Q: What does a binder need when a target offers it greasy helix surface, a few small polar groups and a cluster of acids, all in one small site? The target is an acyl carrier protein from Micromonospora echinofusca, and the binder is a nanobody. I'll number each chain sequentially from its first residue.

Target sequence: MTGAAEGAEDSHQRILVALVRARGFPQADGDDDLLALGLTSLDLLQLGADIEKEFGVPVDLGVLLAAPSIDSLAGVLRGGAQDEAAAT
Starting nanobody: QVQLQESGGGLVQAGGSLRLSCAASEHDSNINVLGWFRQAPGKEREFVAAIFLGDGFKYYADSVKGRFTISRDNAKRTQYLQMSSLKPEDTAVYYCAAIRRRRSKRDTGPSYYWGQGTQVTVSS

Predicted structure:
Amino acid sequence: MTGAAEGAEDSHQRILVALVRARGFPQADGDDDLLALGLTSLDLLQLGADIEKEFGVPVDLGVLLAAPSIDSLAGVLRGGAQDEAAAT
Amino acid sequence: QVQLQESGGGLVQAGGSLRLSCAASEHDSNINVLGWFRQAPGKEREFVAAIFLGDGFKYYADSVKGRFTISRDNAKRTQYLQMSSLKPEDTAVYYCAAIRRRRSKRDTGPSYYWGQGTQVTVSS
Repeated sequence: MTGAAEGAEDSHQRILVALVRARGFPQADGDDDLLALGLTSLDLLQLGADIEKEFGVPVDLGVLLAAPSIDSLAGVLRGGAQDEAAAT
Repeated sequence: QVQLQESGGGLVQAGGSLRLSCAASEHDSNINVLGWFRQAPGKEREFVAAIFLGDGFKYYADSVKGRFTISRDNAKRTQYLQMSSLKPEDTAVYYCAAIRRRRSKRDTGPSYYWGQGTQVTVSS
């Protein structure tokens, strides 16, 4: 039962996939690249705002453009969120 | 299959300028973003600049904003990175990229076309 064991770490991944799907990409999966899915510049700006609202971590287009997949982006956000919480 | 070739790198004094070029071997109508990335020794590859082909939107990393300009010549299938006010911290291998939109899950081609890289070294 791998899903249950990874629930806390996978919450970023699941939320990110849901955010991308809500932007009009209903077949997005964790292994997908955002640009390869066809997100426009506006989609990416809006996604960045959605992510910041959801996770409290600022995300600019450079971070989105550098990530090879939604899964990779989830890893970046988990690290950033932990670091900010610890610093406060 | 698209191949990218960078040129224009070299050694330059701080405060100087360079223009990088990146030529594509052929057209691919699914390419939707052109970009530049760089990698300094011992560091991860980082984003530098991009141009979105659908609307012409250009975006720059904060570290280069105001100093670097990305542009494109459609007729020559070439993108450019004009670099000015160069600093030693701009020293890196610069890679051009072309990012391809996938039309369906059945499309198994690469998402990114990458150049081989061109060295930029900025001395003080």

A: It needs nonpolar side chains for the leucines, hydrogen-bonding groups for the polar spots, and charges that suit the acids. The target's Leu35, Leu44, Leu61 and Leu65 are greasy, Thr40 and Ser41 are polar, and Asp31 and Asp33 are negative. Everything here, structures and effects alike, is a structure prediction model's expectation, not a measurement, and real binding may differ.

Q: Start with CDR3, at binder Tyr112. Should Tyr112Asn be considered a gain-of-binding variant?

A: No, it is predicted to lose binding. Tyr112 hydrogen-bonds to target Asp33 and packs against it, while Asn112 makes no steady contact. The shorter side chain probably cannot replace what the large aromatic one provides. The starting design remains the running best.

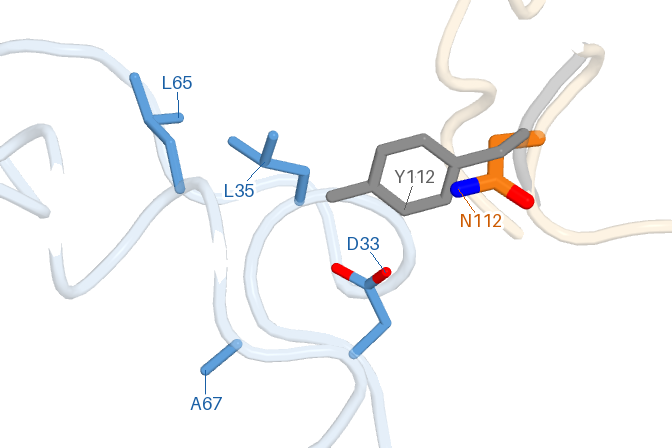
Close-up of Tyr112Asn, with the old side chain in gray, the new one in orange and target residues Asp33, Leu35, Leu65 and Ala67 in blue. These views use one predicted model apiece and draw its polar contacts as dashes; the discussion ignores those that don't recur across predictions.

Q: Two CDR3 substitutions come together next, Arg101Pro and Tyr112Arg. Does the double variant outperform the running best at binding?

A: Yes, it is predicted to outperform. Arg112 forms a salt bridge with target Asp33, and its side chain hydrogen-bonds to the backbone of Leu65 and Ala67. Pro101 packs on Leu35 and Ala36, where Arg101 had rested on Gly38. A positive charge facing an acid is a likely help, but this pair alone cannot divide the credit. Both substitutions are carried forward.

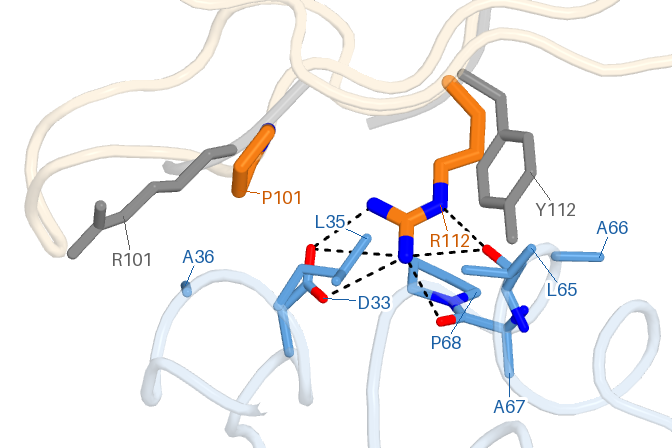
Close-up of Arg101Pro and Tyr112Arg, with the old binder laid onto the new pose, near target residues Asp33, Leu35, Ala36 and Leu65.

Q: Now CDR2. Should I expect Asp55Glu to leave binding to the target intact, or change it?

A: Change it, for the better, by prediction. Asp55 hydrogen-bonds to target Ser41. Glu55 keeps that bond, adds one from its side chain to the Ser41 backbone, and packs on the same residue. The charge is unchanged, so the extra length is the likely reason. Glu55 joins the running best.

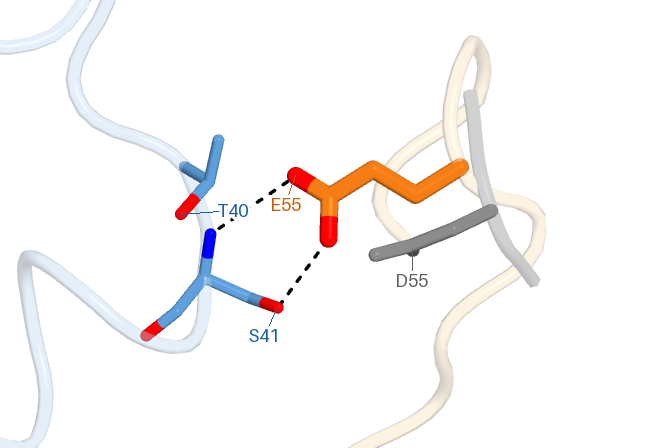
Close-up of Asp55Glu beside target residues Thr40 and Ser41.

Q: Back in CDR3, take Pro101Arg with Lys105Arg. Should this double variant be considered a gain-of-binding variant?

A: No, binding is predicted to be neutral. Arg101 leaves Leu35 and Ala36 for Gly38, and the salt bridge that Lys105 makes with target Asp31 becomes one from Arg105 to Asp32. The pose shifts too. One positive charge replaces another at 105, which may be why little changes there. The running best stays as it was.

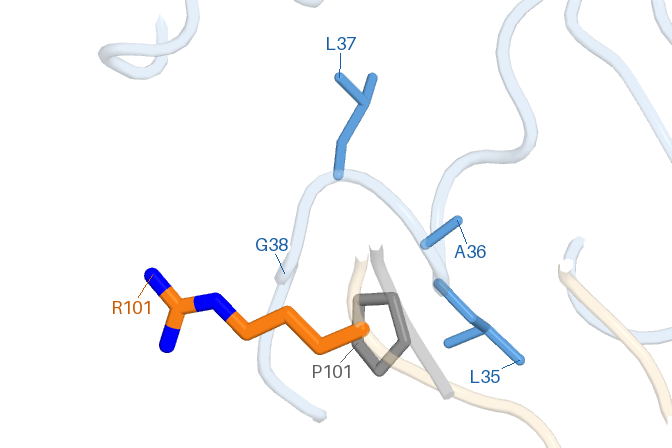
Close-up of Pro101Arg from the double variant, with the old binder laid onto the new pose, near target residues Leu35, Ala36, Leu37 and Gly38.

Q: Does the variant combining Phe52Val in CDR2 with Lys105Asn in CDR3 outperform the running best at binding?

A: No, it is predicted to underperform. Phe52 packs on target Ser41, Leu44, Leu61 and Leu65, and Val52 holds none of them steadily. Asn105 also loses the salt bridge to Asp31. Valine is probably too small to fill the aromatic ring's place, though the two losses arrive together and cannot be separated here. Neither substitution is kept.

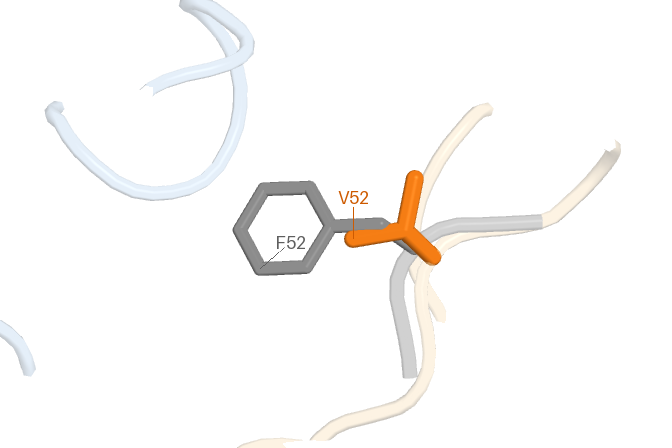
Close-up of Phe52Val, with the old binder laid onto the new pose and no target residue near enough to be drawn.

Q: Next is Arg102Gly in CDR3. Should I expect it to leave binding intact, or change it?

A: Change it, for the worse, and by a large predicted margin. Arg102 only grazes target Asp33 and Ala36. Gly102 actually gains a hydrogen bond, backbone to backbone, with Ala36, yet the pose shifts and the prediction falls. Losing a positive charge near acids may contribute, but the listed contacts do not account for so large a drop. Arg102 stays.

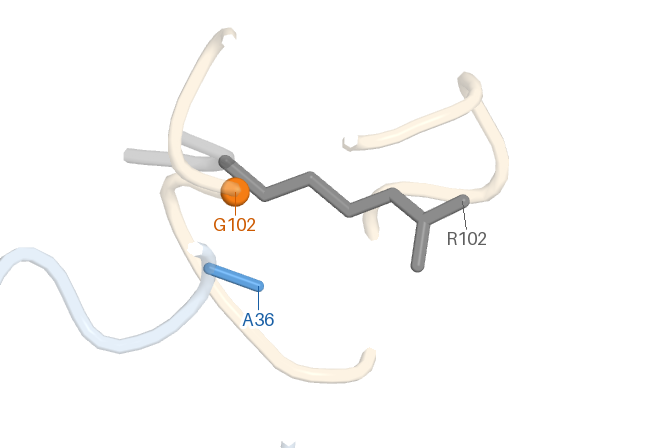
Close-up of Arg102Gly, with the old binder laid onto the new pose, near target residue Ala36.

Q: And with a polar side chain at the same position? Should Arg102Asn be considered a gain-of-binding variant?

A: No, it is predicted to lose binding, though less drastically than glycine is. Asn102 makes the same backbone-to-backbone bond with Ala36, while binder Val33 loses its packing on Leu35 and Leu65 as the pose shifts. Like glycine, asparagine is uncharged, so the missing positive charge remains a plausible reason. The running best is unchanged.

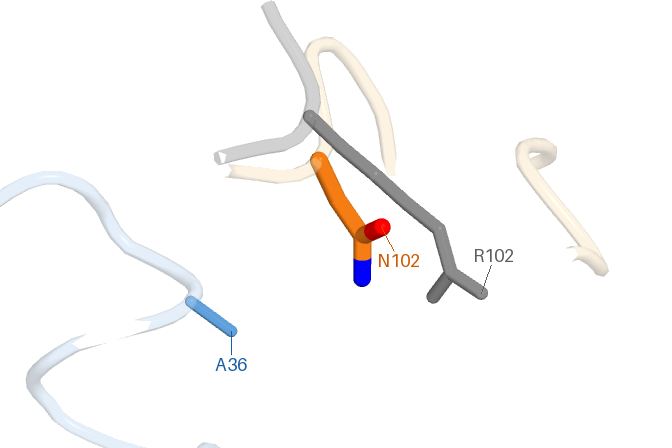
Close-up of Arg102Asn, with the old binder laid onto the new pose, near target residue Ala36.

Q: Does the Pro101Ile variant, also in CDR3, outperform the running best at binding?

A: No, they are predicted to perform alike. Pro101 sits on target Leu35 and Ala36, and Ile101 sits on Gly38 instead. Elsewhere the shifted pose trades contacts, with Phe52 gaining Leu35 and losing Leu61. Those exchanges may simply balance. Pro101 is retained.

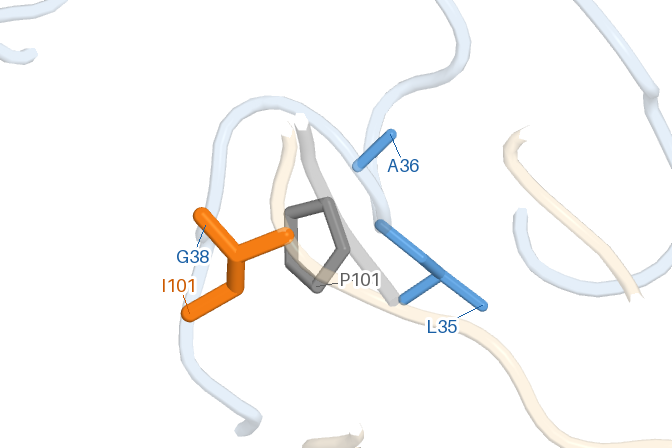
Close-up of Pro101Ile, with the old binder laid onto the new pose, near target residues Leu35, Ala36 and Gly38.

Q: Consider Glu55Asp in CDR2 together with Lys105Arg in CDR3. Should I expect the pair to leave binding intact, or change it?

A: Change it, for the worse, by prediction. Asp55 keeps a hydrogen bond to the Ser41 side chain but loses the one to its backbone, along with the packing. Arg105 makes no steady contact, so the Asp31 salt bridge goes as well. The shorter acid is a likely cause, since Asp55Glu alone was predicted to help. Glu55 and Lys105 both stay.

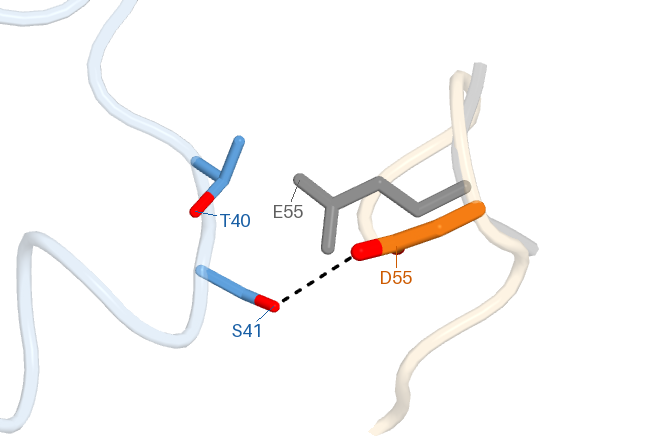
Close-up of Glu55Asp beside target residues Thr40 and Ser41.

Q: Should Arg103Ile, again in CDR3, be considered a gain-of-binding variant?

A: No, it is predicted to lose binding. Neither Arg103 nor Ile103 touches the target steadily, so direct contacts do not explain the result. The pose does shift, and Val33 loses Leu35 and Leu65. Removing a positive charge that favors an acidic target is one possibility, no more. Arg103 is kept.

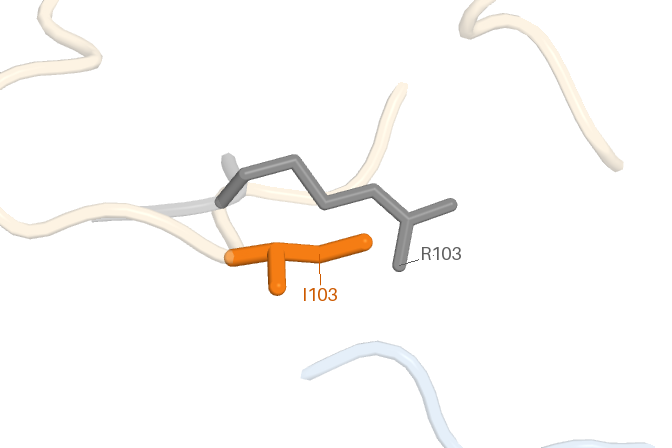
Close-up of Arg103Ile, with the old binder laid onto the new pose and no target residue near enough to be drawn.

Q: Does the Glu55Leu variant, in CDR2, outperform the running best at binding?

A: No, it is predicted to underperform badly. Glu55 hydrogen-bonds to both the side chain and the backbone of target Ser41, and Leu55 makes no steady contact. A nonpolar side chain cannot form those bonds, which probably matters at this polar spot. Glu55 remains.

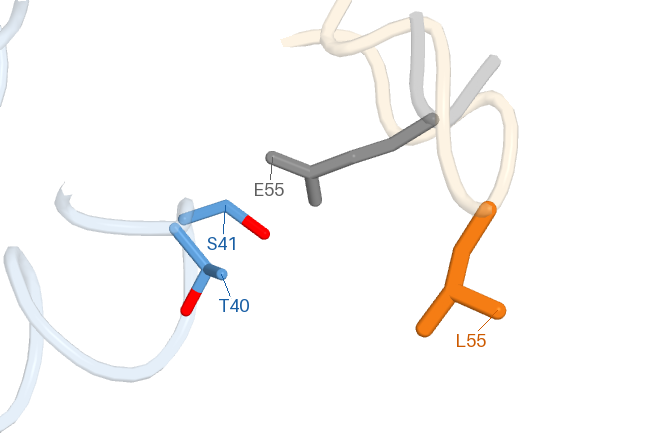
Close-up of Glu55Leu beside target residues Thr40 and Ser41.

Q: What about Pro101Arg by itself in CDR3? Should I expect it to leave binding intact, or change it?

A: Leave it intact, according to the prediction. Arg101 returns to Gly38 and gives up Leu35 and Ala36, with small exchanges elsewhere. This is informative about the earlier pair: with Arg112 in place, proline and arginine at 101 look equivalent, so Tyr112Arg probably brought most of that gain. Pro101 stays in the running best.

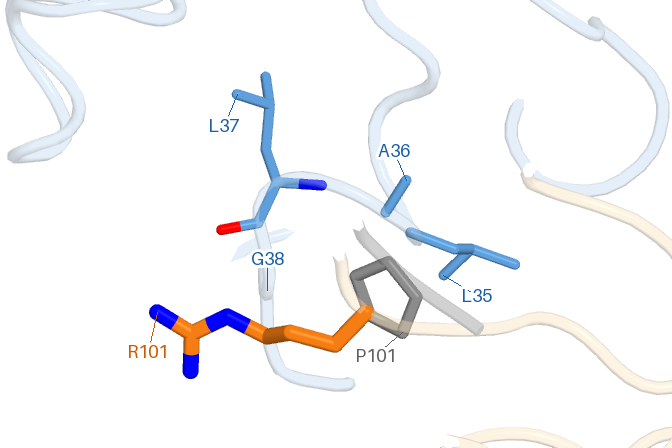
Close-up of Pro101Arg, with the old binder laid onto the new pose, near target residues Leu35, Ala36, Leu37 and Gly38.

Q: Should Glu55His, in CDR2, be considered a gain-of-binding variant?

A: No, it is predicted to lose binding, and heavily. His55 makes no steady contact, so everything Glu55 does at Ser41 disappears. Histidine is polar, so polarity alone seems insufficient; the acid's charge and shape probably matter. The running best does not change.

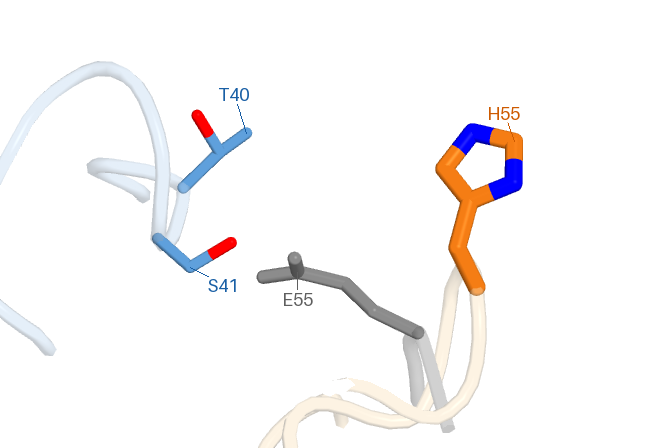
Close-up of Glu55His beside target residues Thr40 and Ser41.

Q: Does the Lys105Ser variant, in CDR3, outperform the running best at binding?

A: No, they are predicted to perform alike. Lys105 has a salt bridge with target Asp31, and Ser105 has no steady contact. The bridge therefore seems to add little, perhaps because it is exposed to water. Lys105 is retained.

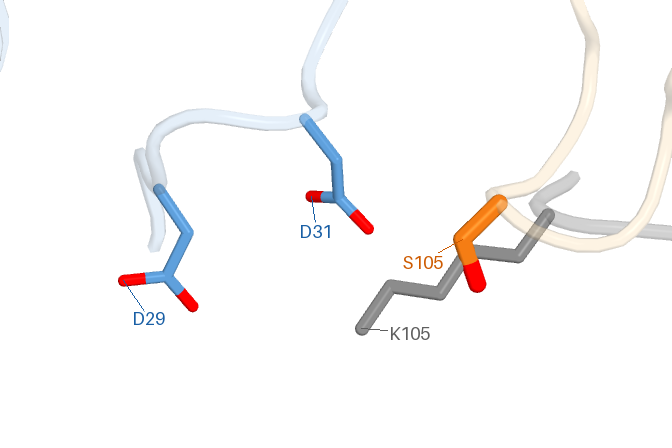
Close-up of Lys105Ser near target residues Asp29 and Asp31.

Q: In CDR2, should I expect Phe57Asn to leave binding intact, or change it?

A: Change it, for the better, by prediction. Phe57 packs on target Ser41 and Leu45; Asn57 hydrogen-bonds to Ser41 instead. Binder Tyr59 also gains a hydrogen bond to Ser41, and Phe47 gains packing on Leu61. A polar side chain likely suits the serine better than a greasy ring. Asn57 is carried forward.

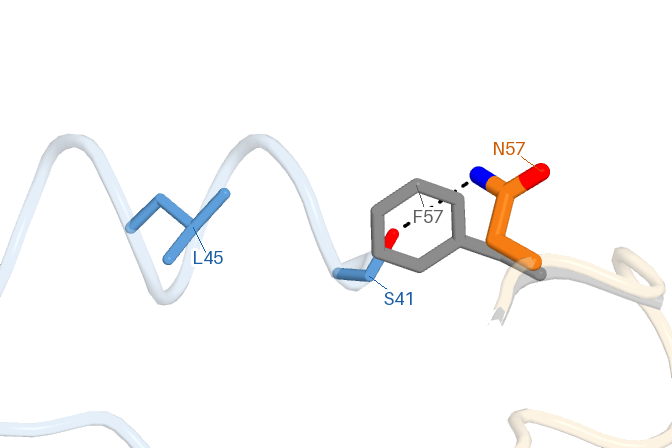
Close-up of Phe57Asn near target residues Ser41 and Leu45.

Q: Should Val33Pro, in CDR1, be considered a gain-of-binding variant?

A: No, it is predicted to lose binding. Pro33 still packs on target Leu35 and Leu65, as Val33 does. The losses lie elsewhere: Glu55 no longer packs on Thr40 and Ser41, and Ile99 leaves Leu65. Proline's rigidity may disturb the loop, though the contacts do not prove it. Val33 stays.

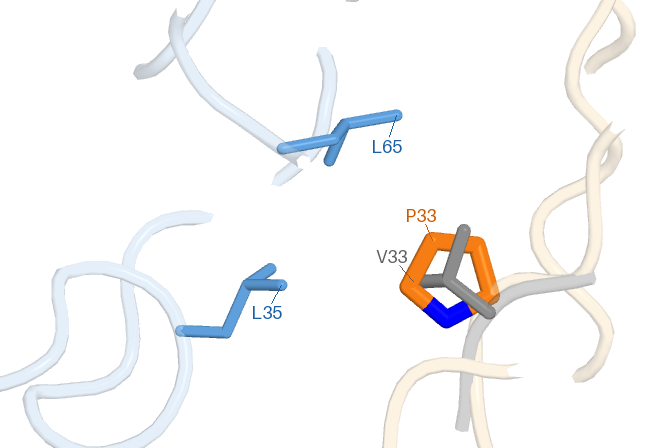
Close-up of Val33Pro near target residues Leu35 and Leu65.

Q: Does the variant joining Phe52Ser in CDR2 with Pro101Phe in CDR3 outperform the running best at binding?

A: No, it is predicted to underperform by a wide margin. The model cannot settle on a trustworthy placement for it, so its new contacts cannot be read. Ser52 gives up a large aromatic surface that met Leu44, Leu61 and Leu65, a probable factor, but the share due to Phe101 is unknown. Neither substitution is kept.

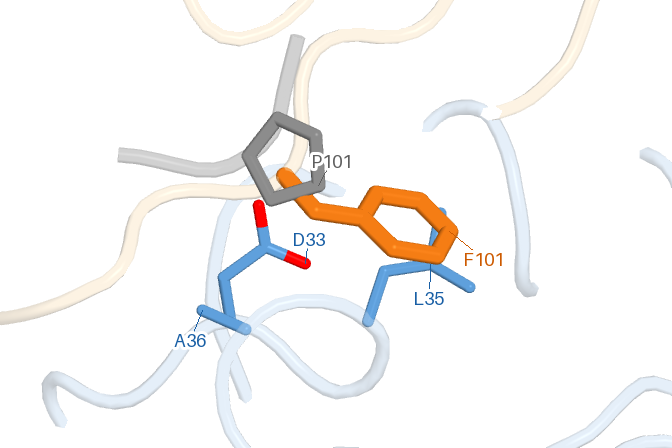
Close-up of Pro101Phe, with the variant laid onto the earlier design's pose, near target residues Asp33, Leu35 and Ala36.

Q: Which design comes out best overall, then?

A: The one carrying Arg101Pro, Tyr112Arg, Asp55Glu and Phe57Asn, which is predicted to bind far better than the start.

Final nanobody: QVQLQESGGGLVQAGGSLRLSCAASEHDSNINVLGWFRQAPGKEREFVAAIFLGEGNKYYADSVKGRFTISRDNAKRTQYLQMSSLKPEDTAVYYCAAIRPRRSKRDTGPSRYWGQGTQVTVSS

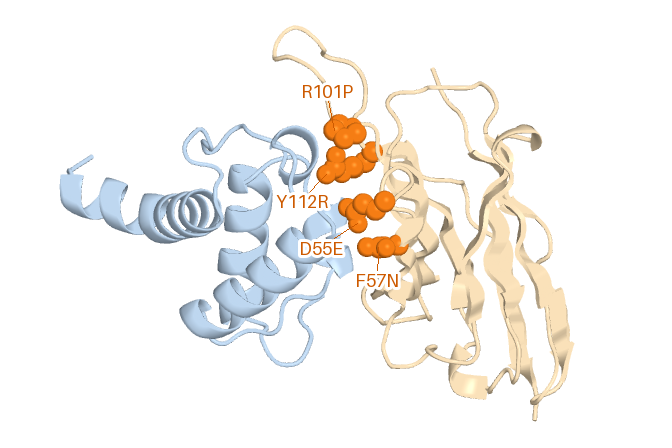
The whole final complex, with the target in pale blue, the binder in pale orange and the side chains that differ from the start as orange spheres.

Q: What does this target want from a binder?

A: The predictions favor a glutamate at 55, long enough to bond with both the side chain and backbone of Ser41; aspartate looks weaker, and leucine and histidine much weaker. Beside it, asparagine at 57 is favored over phenylalanine. An arginine at 112 suits Asp33 and the nearby backbone, where asparagine falls short even of the original tyrosine.

For the leucines, keep Phe52 large and aromatic: both variants that shrink it are predicted to do worse, though each carried a second substitution. Val33 is preferred to proline, even though both reach Leu35 and Leu65. Keep arginine at 102 and 103 too, accepting that their contacts explain little.

Some positions are forgiving. Proline, isoleucine and arginine look interchangeable at 101, and Lys105 can become serine without predicted cost. What to avoid is a greasy side chain in place of Glu55, a small one in place of Phe52, and the assumption that every visible salt bridge matters.